# Side-chain substitutions in a minibinder against RimM

The target is ribosome maturation factor RimM from Bacteroidota.

Target sequence: MEGLIRIGKTVKTHGINGEVLIKFEAGKLPANESEPVFLDFEGIQVPFFIESVRSPIESEWFVVFEEYDDKTKAEKLLGRGFYVHENNIAEKEKEFTLDDLIGFEVIDEKHGLVGVLTHIQKGAQDLMIIEKDQEEIFIPFVEDFLVEIDEEQKRIMVATPDGLLDLNK

Starting binder sequence: MSFLYLINFLFDIIRRLRARARDPREREILDILLEFLERLRPNPDNPEAQYALQIFAKSFFRRRRRRRRRQ

Computed backbone of the complex, before any changes:
């Protein structure tokens, strides 16, 4: 099909009402949810219409497709390339929620590996809870400390103020 | 047989919608849907083409009923 671009894939169902998890690639999303989208059925990109979308994080949508409003029907749509026409693509700046980063290695520019991000303590100041060898290390989630996020290698590079990471508190 | 009647019916409806559409983006979307049907037409006995046609037809006709109710 001319002009169709793969921007993600269907992964799994969620709940009993036909939600299908779509994981998007390279920061590309459908620009207009009211236009048809396409799923690959053995080399045929079949048009579908979206009934509803919810998006807890920007790179993932839970989509109910029209006529596929229960789990049994939605399961038939899994494991398929997700396509839109090239004129229905929005490129978004990556805005990760904190929850997107759970499981990432945290590496400080001066101190090396800090540990693995396991929890986000939400509050007036969000805190990254990082575990290494059954010890917890708390780093405030602020842009000033963030150097780079590497999704491909699942690493967060930080530059923390002197003394923040001292294990001898 | 029912495949050929259904696909030709859909071609006819979508071509008429395309001819009346004033929005260039609506015309482009309708052209994409016509291209989809053209890819299915040579394969009336292919079970996957038959399934793809049924999926599309069901959703397309439901959307048209919703649109008519809002008018």
């Amino acid at each position: 099909m001319e002009g169709l671009i793969r921007i993600g894939k269907t992964v799994k169902t969620h709940g009993i009402n036909g939600e299908v998890l779509i994981k998007f690639e390279a920061g590309k999303l459908p620009a207009n949810e009211s236009e048809p989208v396409f799923l690959d059925f053995e080399g045929i990109q079949v048009p579908f219409f979206i009934e509803s979308v919810r998006s807890p994080i920007e790179s993932e949508w839970f989509v109910v497709f029209e006529e596929y409003d229960d789990k049994t029907k939605a399961e038939k749509l899994l494991g398929r390339g997700f396509y839109v026409h090239e004129n229905n693509i929005a490129e978004k700046e990556k805005e990760f929620t904190l929850d997107d980063l759970i499981g990432f290695e945290v590496i400080d520019e001066k101190h090396g590996l800090v540990g693995v991000l396991t929890h986000i303590q939400k509050g007036a100041q969000d805190l990254m809870i990082i575990e290494k060898d059954q010890e917890e290390i708390f780093i405030p989630f602020v842009e000033d400390f963030l150097v780079e996020i590497d999704e491909e290698q699942k690493r967060i590079m930080v530059a923390t103020p002197d003394g923040l990471l001292d294990l001898n508190k | 047989m029912s495949f050929l009647y259904l696909i030709n019916f859909l071609f006819d409806i979508i071509r008429r919608l395309r001819a009346r559409a004033r929005d260039p983006r609506e015309r482009e979307i309708l052209d994409i849907l016509l291209e989809f049907l053209e890819r299915l037409r040579p394969n009336p006995d292919n079970p996957e083409a038959q399934y793809a046609l049924q999926i599309f037809a069901k959703s397309f006709f439901r959307r048209r009923r919703r649109r008519r109710r809002r008018q």

All structures and effects on binding described here are computed, and none has been measured.

## 1. K58→L

The substitution K58→L is expected to reduce affinity relative to the starting binder, which remains the reference. In helix 3, the lysine rests against target E67, whereas leucine finds no lasting partner. A long, positively charged side chain probably suits this acidic neighbor better than a branched hydrocarbon does.

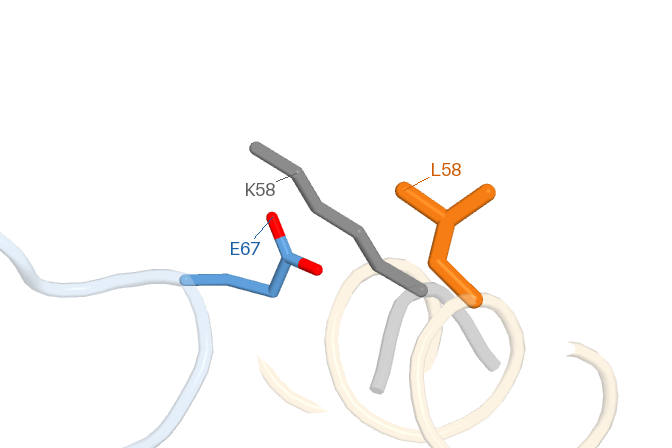
K58→L beside target E67, with the old side chain in gray, the new one in orange and the target residue in blue. The close-ups each come from a single predicted structure, whose polar contacts are dashed; the description keeps to bonds found in a majority of the models.

## 2. F56→W + K58→R

With F56→W + K58→R, computed binding goes down sharply. In the reference, these helix 3 residues touch target P47 and E67, respectively, but the variant cannot be placed reliably on the target. Arginine preserves the charge, so the bulkier tryptophan is a plausible cause, although the paired substitutions leave this unresolved.

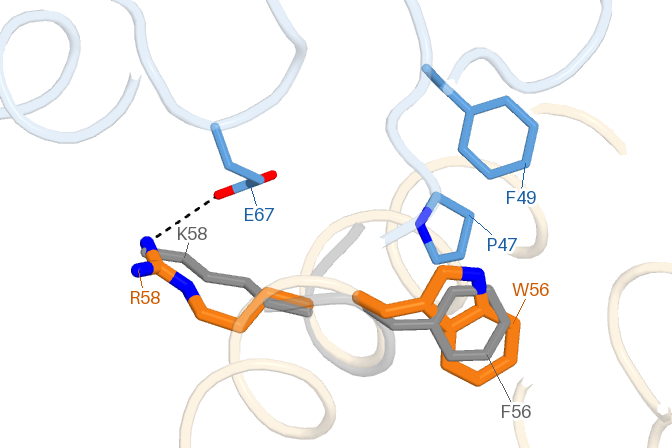
F56→W + K58→R with target P47, F49 and E67.

## 3. R39→K + E48→I

The pair R39→K + E48→I is expected to reduce affinity greatly. Binder R39, in helix 2, lies against target M1, while binder E48, in helix 3, touches the similarly charged target E42. Removing that repulsion might seem helpful, but the model finds no dependable binding arrangement for the variant. The loss cannot be assigned to either substitution, and neither is kept.

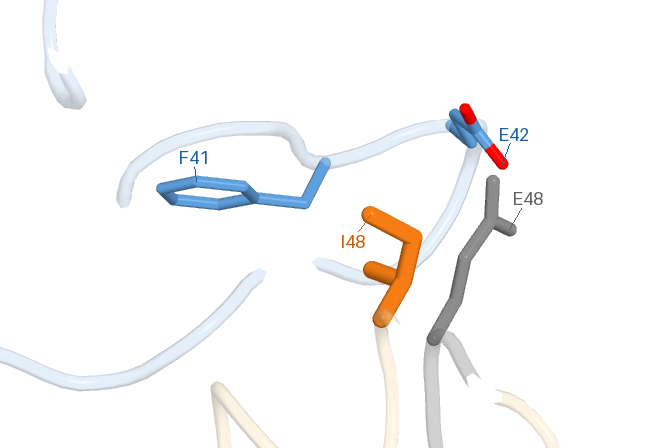
E48→I near target F41 and E42.

## 4. I29→N

Computed binding goes up with I29→N. The isoleucine in helix 2 sits against target loop residues E35 and P36. Asparagine keeps both contacts and adds a hydrogen bond to target E35, while elsewhere binder A52 gains contact with target I44. An amide of similar size likely matches this partly polar loop better than a hydrocarbon. This design becomes the reference.

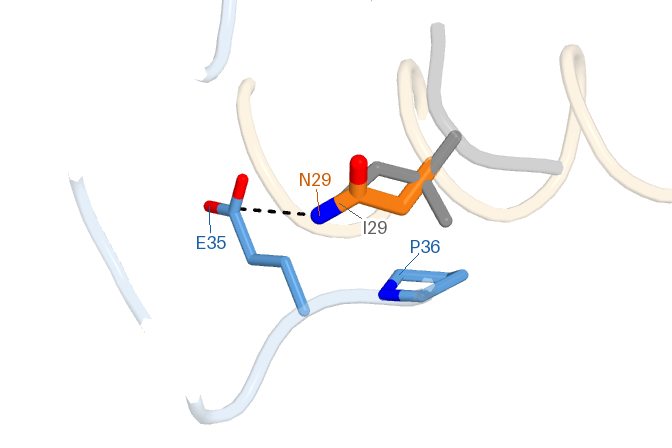
I29→N next to target E35 and P36.

## 5. I32→L

I32→L leaves computed binding about level. Both side chains reach from helix 2 to target F38 and H85. The two isomers share their size and hydrophobic character, and these target rings appear indifferent to where the side chain branches. The reference keeps I32.

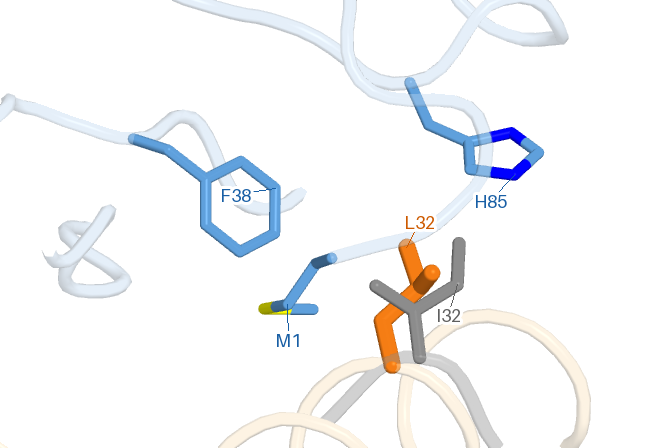
I32→L among target M1, F38 and H85.

## 6. I55→G

I55→G is expected to reduce affinity severely. From helix 3, the isoleucine nestles against target F41, V46 and F48, whereas the glycine variant has no trustworthy modelled placement. Glycine offers no side chain to cover this hydrophobic patch and also tends to destabilize helices, so both effects may contribute.

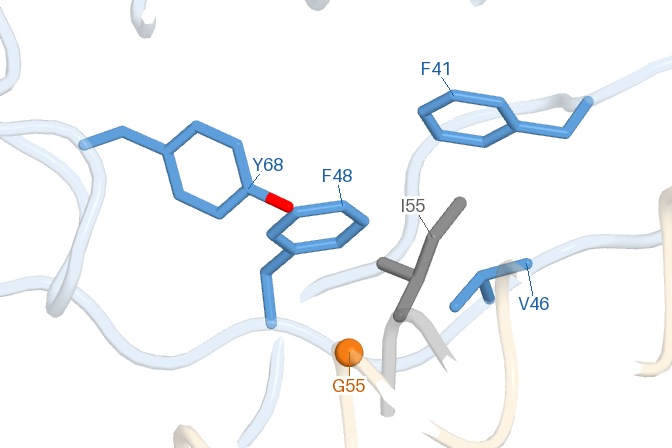
I55→G laid onto the earlier design's pose, with target F41, V46, F48 and Y68.

## 7. A49→L

Predicted affinity is essentially unchanged by A49→L. The helix 3 alanine only grazes target I44, while leucine settles against target F41. Binder F36 gains contact with target I44, binder N46 hydrogen-bonds to target E42, and binder E48 forms a salt bridge with target R80.

However, binder R25 and N29 lose their packing against target E35, and the hydrogen bond from N29 disappears. The gains and losses may cancel, and A49 stays.

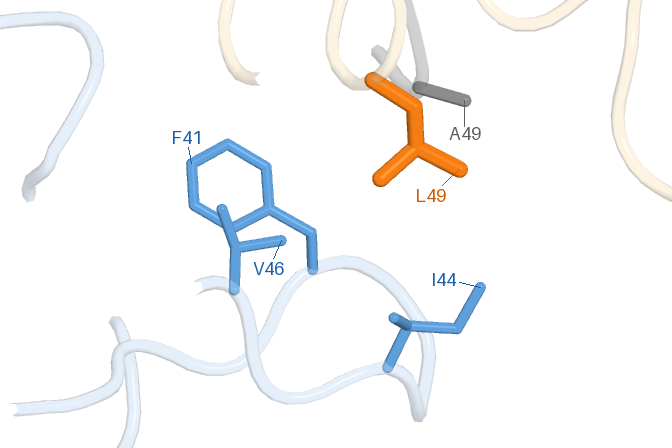
A49→L with target F41, I44 and V46, the old binder laid onto the new pose.

## 8. Y51→F

On making Y51→F, computed binding goes down steeply. Either ring, projecting from helix 3, lies against target F41, so the contacts do not explain the loss. The side chains differ only by the tyrosine hydroxyl, which suggests that this group matters even without an identified bonding partner. The reference retains Y51.

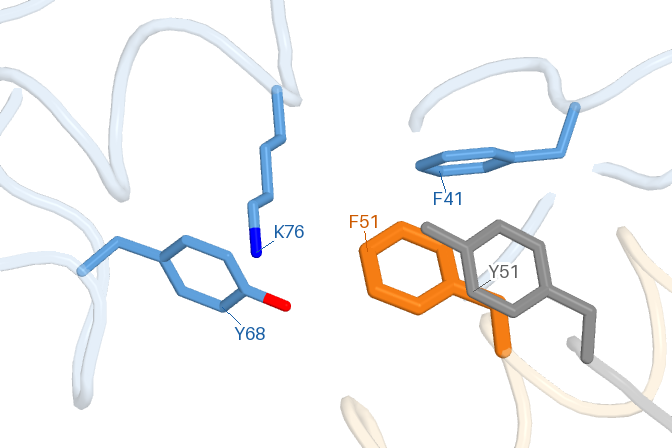
Y51→F with target F41, Y68 and K76.

## 9. R15→E + R63→H

Together, R15→E + R63→H are expected to enhance affinity greatly. Binder position 15, in helix 1, has no persistent target contact in either form. In helix 3, R63 touches target F49 and forms a salt bridge with target E66. Histidine packs against both and hydrogen-bonds to that glutamate.

Nearby, binder F60, R62 and R66 gain packing against target F49, E66 and E51, respectively. Binder R62 loses its salt bridge to target E67, and the close approach of like charges between binder E48 and target E42 also disappears.

A compact, polar ring may suit this aromatic and acidic surface and let the helix settle more closely, but the effect of R15→E cannot be separated out. Both substitutions enter the new reference, alongside N29.

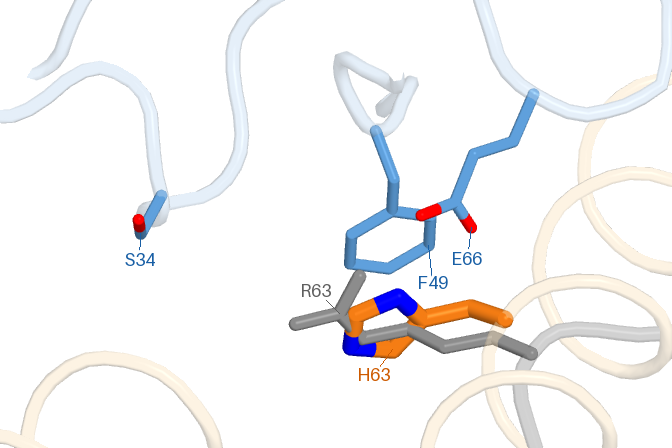
R63→H with target S34, F49 and E66.

## 10. I55→G

Applied to the updated reference, I55→G sends computed binding far down. The isoleucine here contacts target V46 and F48, and without it the model again fails to position the binder reliably. The added packing farther along helix 3 apparently cannot make up for a glycine at this site.

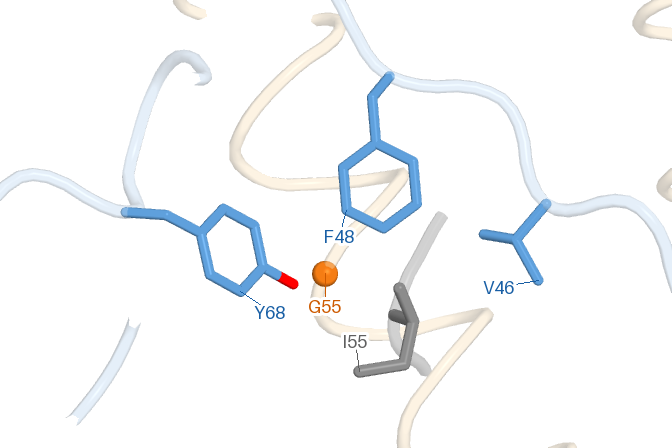
I55→G facing target V46, F48 and Y68.

## 11. I32→L

In this background, I32→L is expected to have little effect on affinity. Leucine preserves the contacts with target F38 and H85. Binder L33 gains contact with target F49, while binder E28 loses its hydrogen bond to target N87. As in design 5, either isomer seems adequate, and the reference is unchanged.

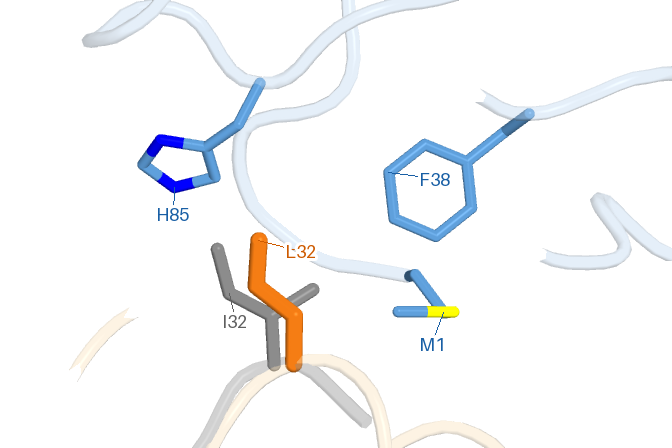
I32→L alongside target M1, F38 and H85.

## 12. E28→M

Computed binding holds steady with E28→M. The helix 2 glutamate both touches and hydrogen-bonds to target N87, while methionine keeps only the packing. The bond probably contributes little, as is common where water can satisfy the same polar groups. The substitution is not carried forward.

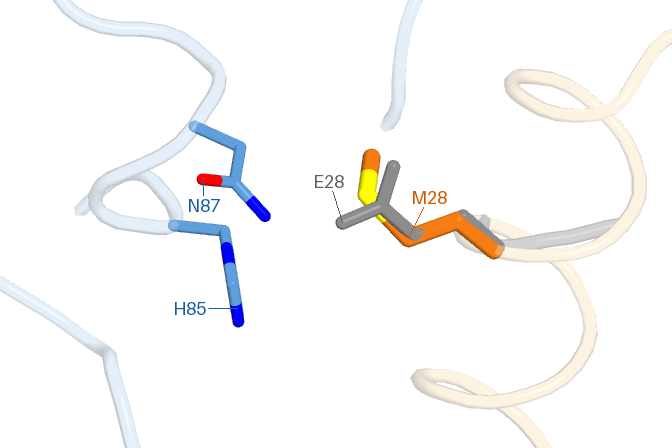
E28→M near target H85 and N87.

## 13. I13→L

I13→L makes no appreciable difference to predicted affinity. Neither residue at this helix 1 position maintains contact with the target. A conservative exchange away from the interface plausibly leaves the binding surface intact, and I13 is retained.

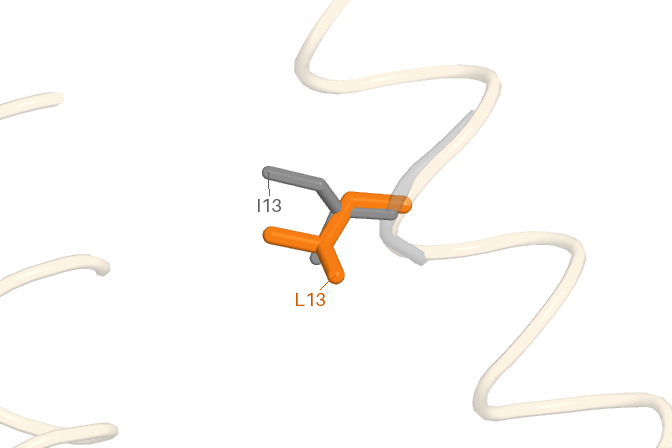
I13→L, with no target residue close enough to be drawn.

## 14. A52→K

A52→K is expected to reduce affinity by a large margin. The helix 3 alanine touches target I44. Lysine spreads across target F41, I44 and V46 and hydrogen-bonds to the F41 backbone, but binder L40 and E48 lose contact with target I44 and E42, respectively. A long, charged side chain on this hydrophobic patch probably displaces its neighbors and pays a price for shedding water.

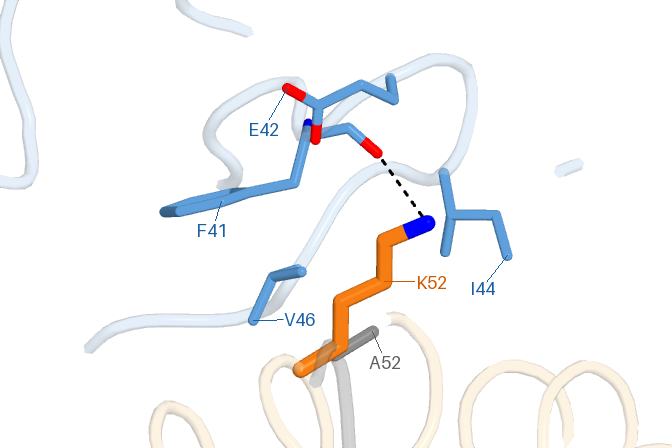
A52→K among target F41, E42, I44 and V46.

## 15. A52→I

With A52→I, computed binding goes down. Isoleucine extends the alanine's contact with target I44 to target F41 and V46. Binder F36 reaches target I44 as binder L40 loses it, and binder I55 trades target V46 for packing and a backbone hydrogen bond with target Y68. The loss is smaller than with lysine, suggesting that bulk disturbs the fit and charge adds to the cost. The reference keeps A52.

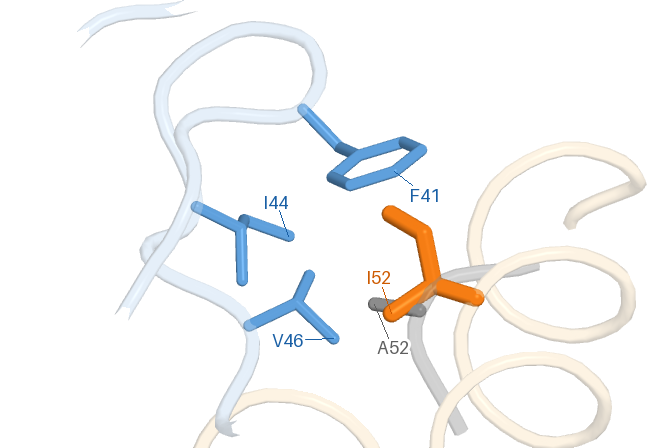
A52→I against target F41, I44 and V46.

## 16. E28→M + D31→S

The combination E28→M + D31→S leaves predicted affinity much as it was. Methionine again touches target N87 without the glutamate's hydrogen bond, and binder position 31 has no regular target partner as either aspartate or serine. These negative charges on helix 2 appear dispensable, but removing them brings no advantage, so the reference stands.

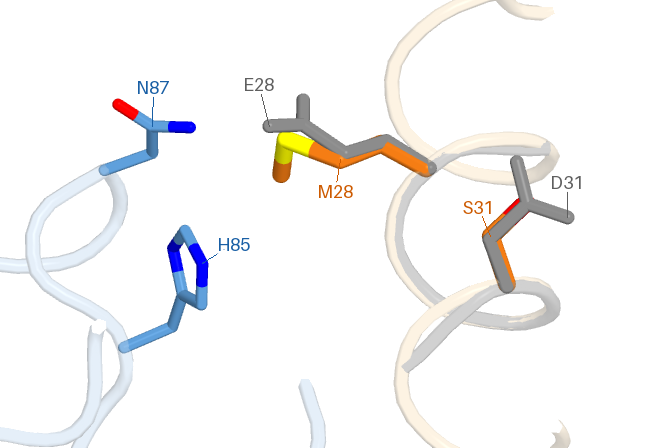
E28→M + D31→S with target H85 and N87.

## 17. L53→F + I55→G

For L53→F + I55→G, both in helix 3, computed binding goes down heavily. Binder L53 has no sustained target contact, and phenylalanine merely brushes target V46. Glycine gives up the packing against target V46 and F48 and scarcely reaches target E67.

Contacts also shift elsewhere: binder F36 meets target I44, and binder N46 and E48 engage target F41, while binder L33, L40 and E48 part from target P36, I44 and E42, respectively. Design 10 indicates that I55→G alone is enough for a loss this large, and the added ring does not rescue it.

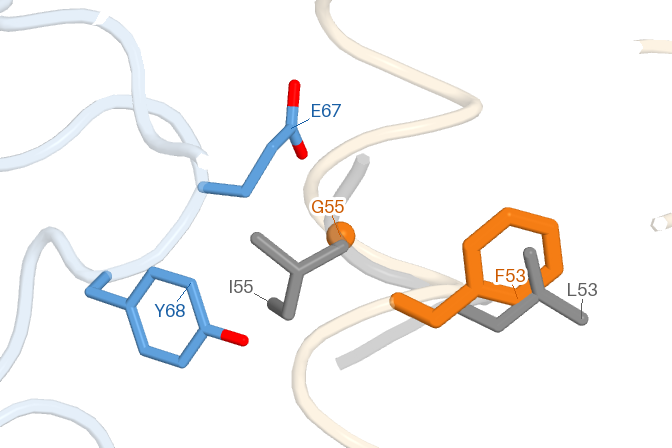
L53→F + I55→G with target E67 and Y68, the old binder laid onto the new pose.

## 18. Y51→D + I55→G

Y51→D + I55→G is expected to reduce affinity drastically. Binder Y51 and I55 cover target F41, V46 and F48, whereas aspartate only skims target Y68 and glycine hardly meets target E67. Binder N46 and E48 pick up contacts with target F41, and E48 exchanges target E42 for a salt bridge to target R80. Binder N29 and A52 lose target P36 and I44, respectively.

The new interactions seem unable to replace the hydrophobic packing. Since I55→G is so damaging alone, the aspartate's share is unknown.

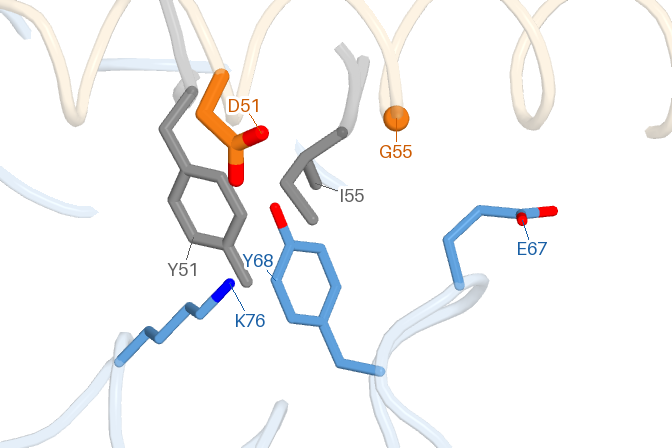
Y51→D + I55→G with target E67, Y68 and K76, the old binder laid onto the new pose.

## The final design

The best design overall is design 9, which carries I29→N + R15→E + R63→H. Its modelled interface is confident, and its predicted binding is far better than that of the starting binder.

Final binder sequence: MSFLYLINFLFDIIERLRARARDPRERENLDILLEFLERLRPNPDNPEAQYALQIFAKSFFRHRRRRRRRQ

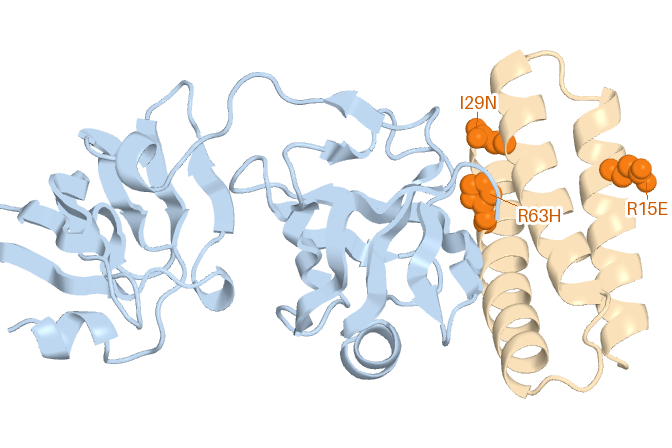
The final complex, with the target in pale blue, the binder in pale orange and the side chains from R15→E, I29→N and R63→H as orange spheres.

## What RimM wants from a binder

The predictions favor hydrophobic side chains from helices 2 and 3 laid across the target's strands. Binder I55 covers target V46 and F48, and binder Y51 meets target F41, with tyrosine strongly preferred over phenylalanine. Between them, a small alanine at position 52 suits target I44. Binder position 32 accepts isoleucine or leucine against target F38 and H85. Binder L33, F36, L40, F56 and F60 complete this face, although none is tested alone.

Around this core, the predictions favor polar partners for the target's glutamates: asparagine at binder position 29 beside target E35, and lysine over leucine at position 58, which initially touches target E67. Binder H63 against target F49 and E66 is favored in combination with binder E15, with binder R62 and R66 lining the same acidic stretch. Binder positions 13, 28, 31 and 49 tolerate the substitutions tried, without benefit.

The changes to avoid are glycine at binder position 55, lysine or isoleucine at 52, and loss of the hydroxyl at 51, along with the pairs F56→W + K58→R and R39→K + E48→I. On this surface, the predictions favor preserving the fit of the hydrophobic core over adding contacts that rearrange it.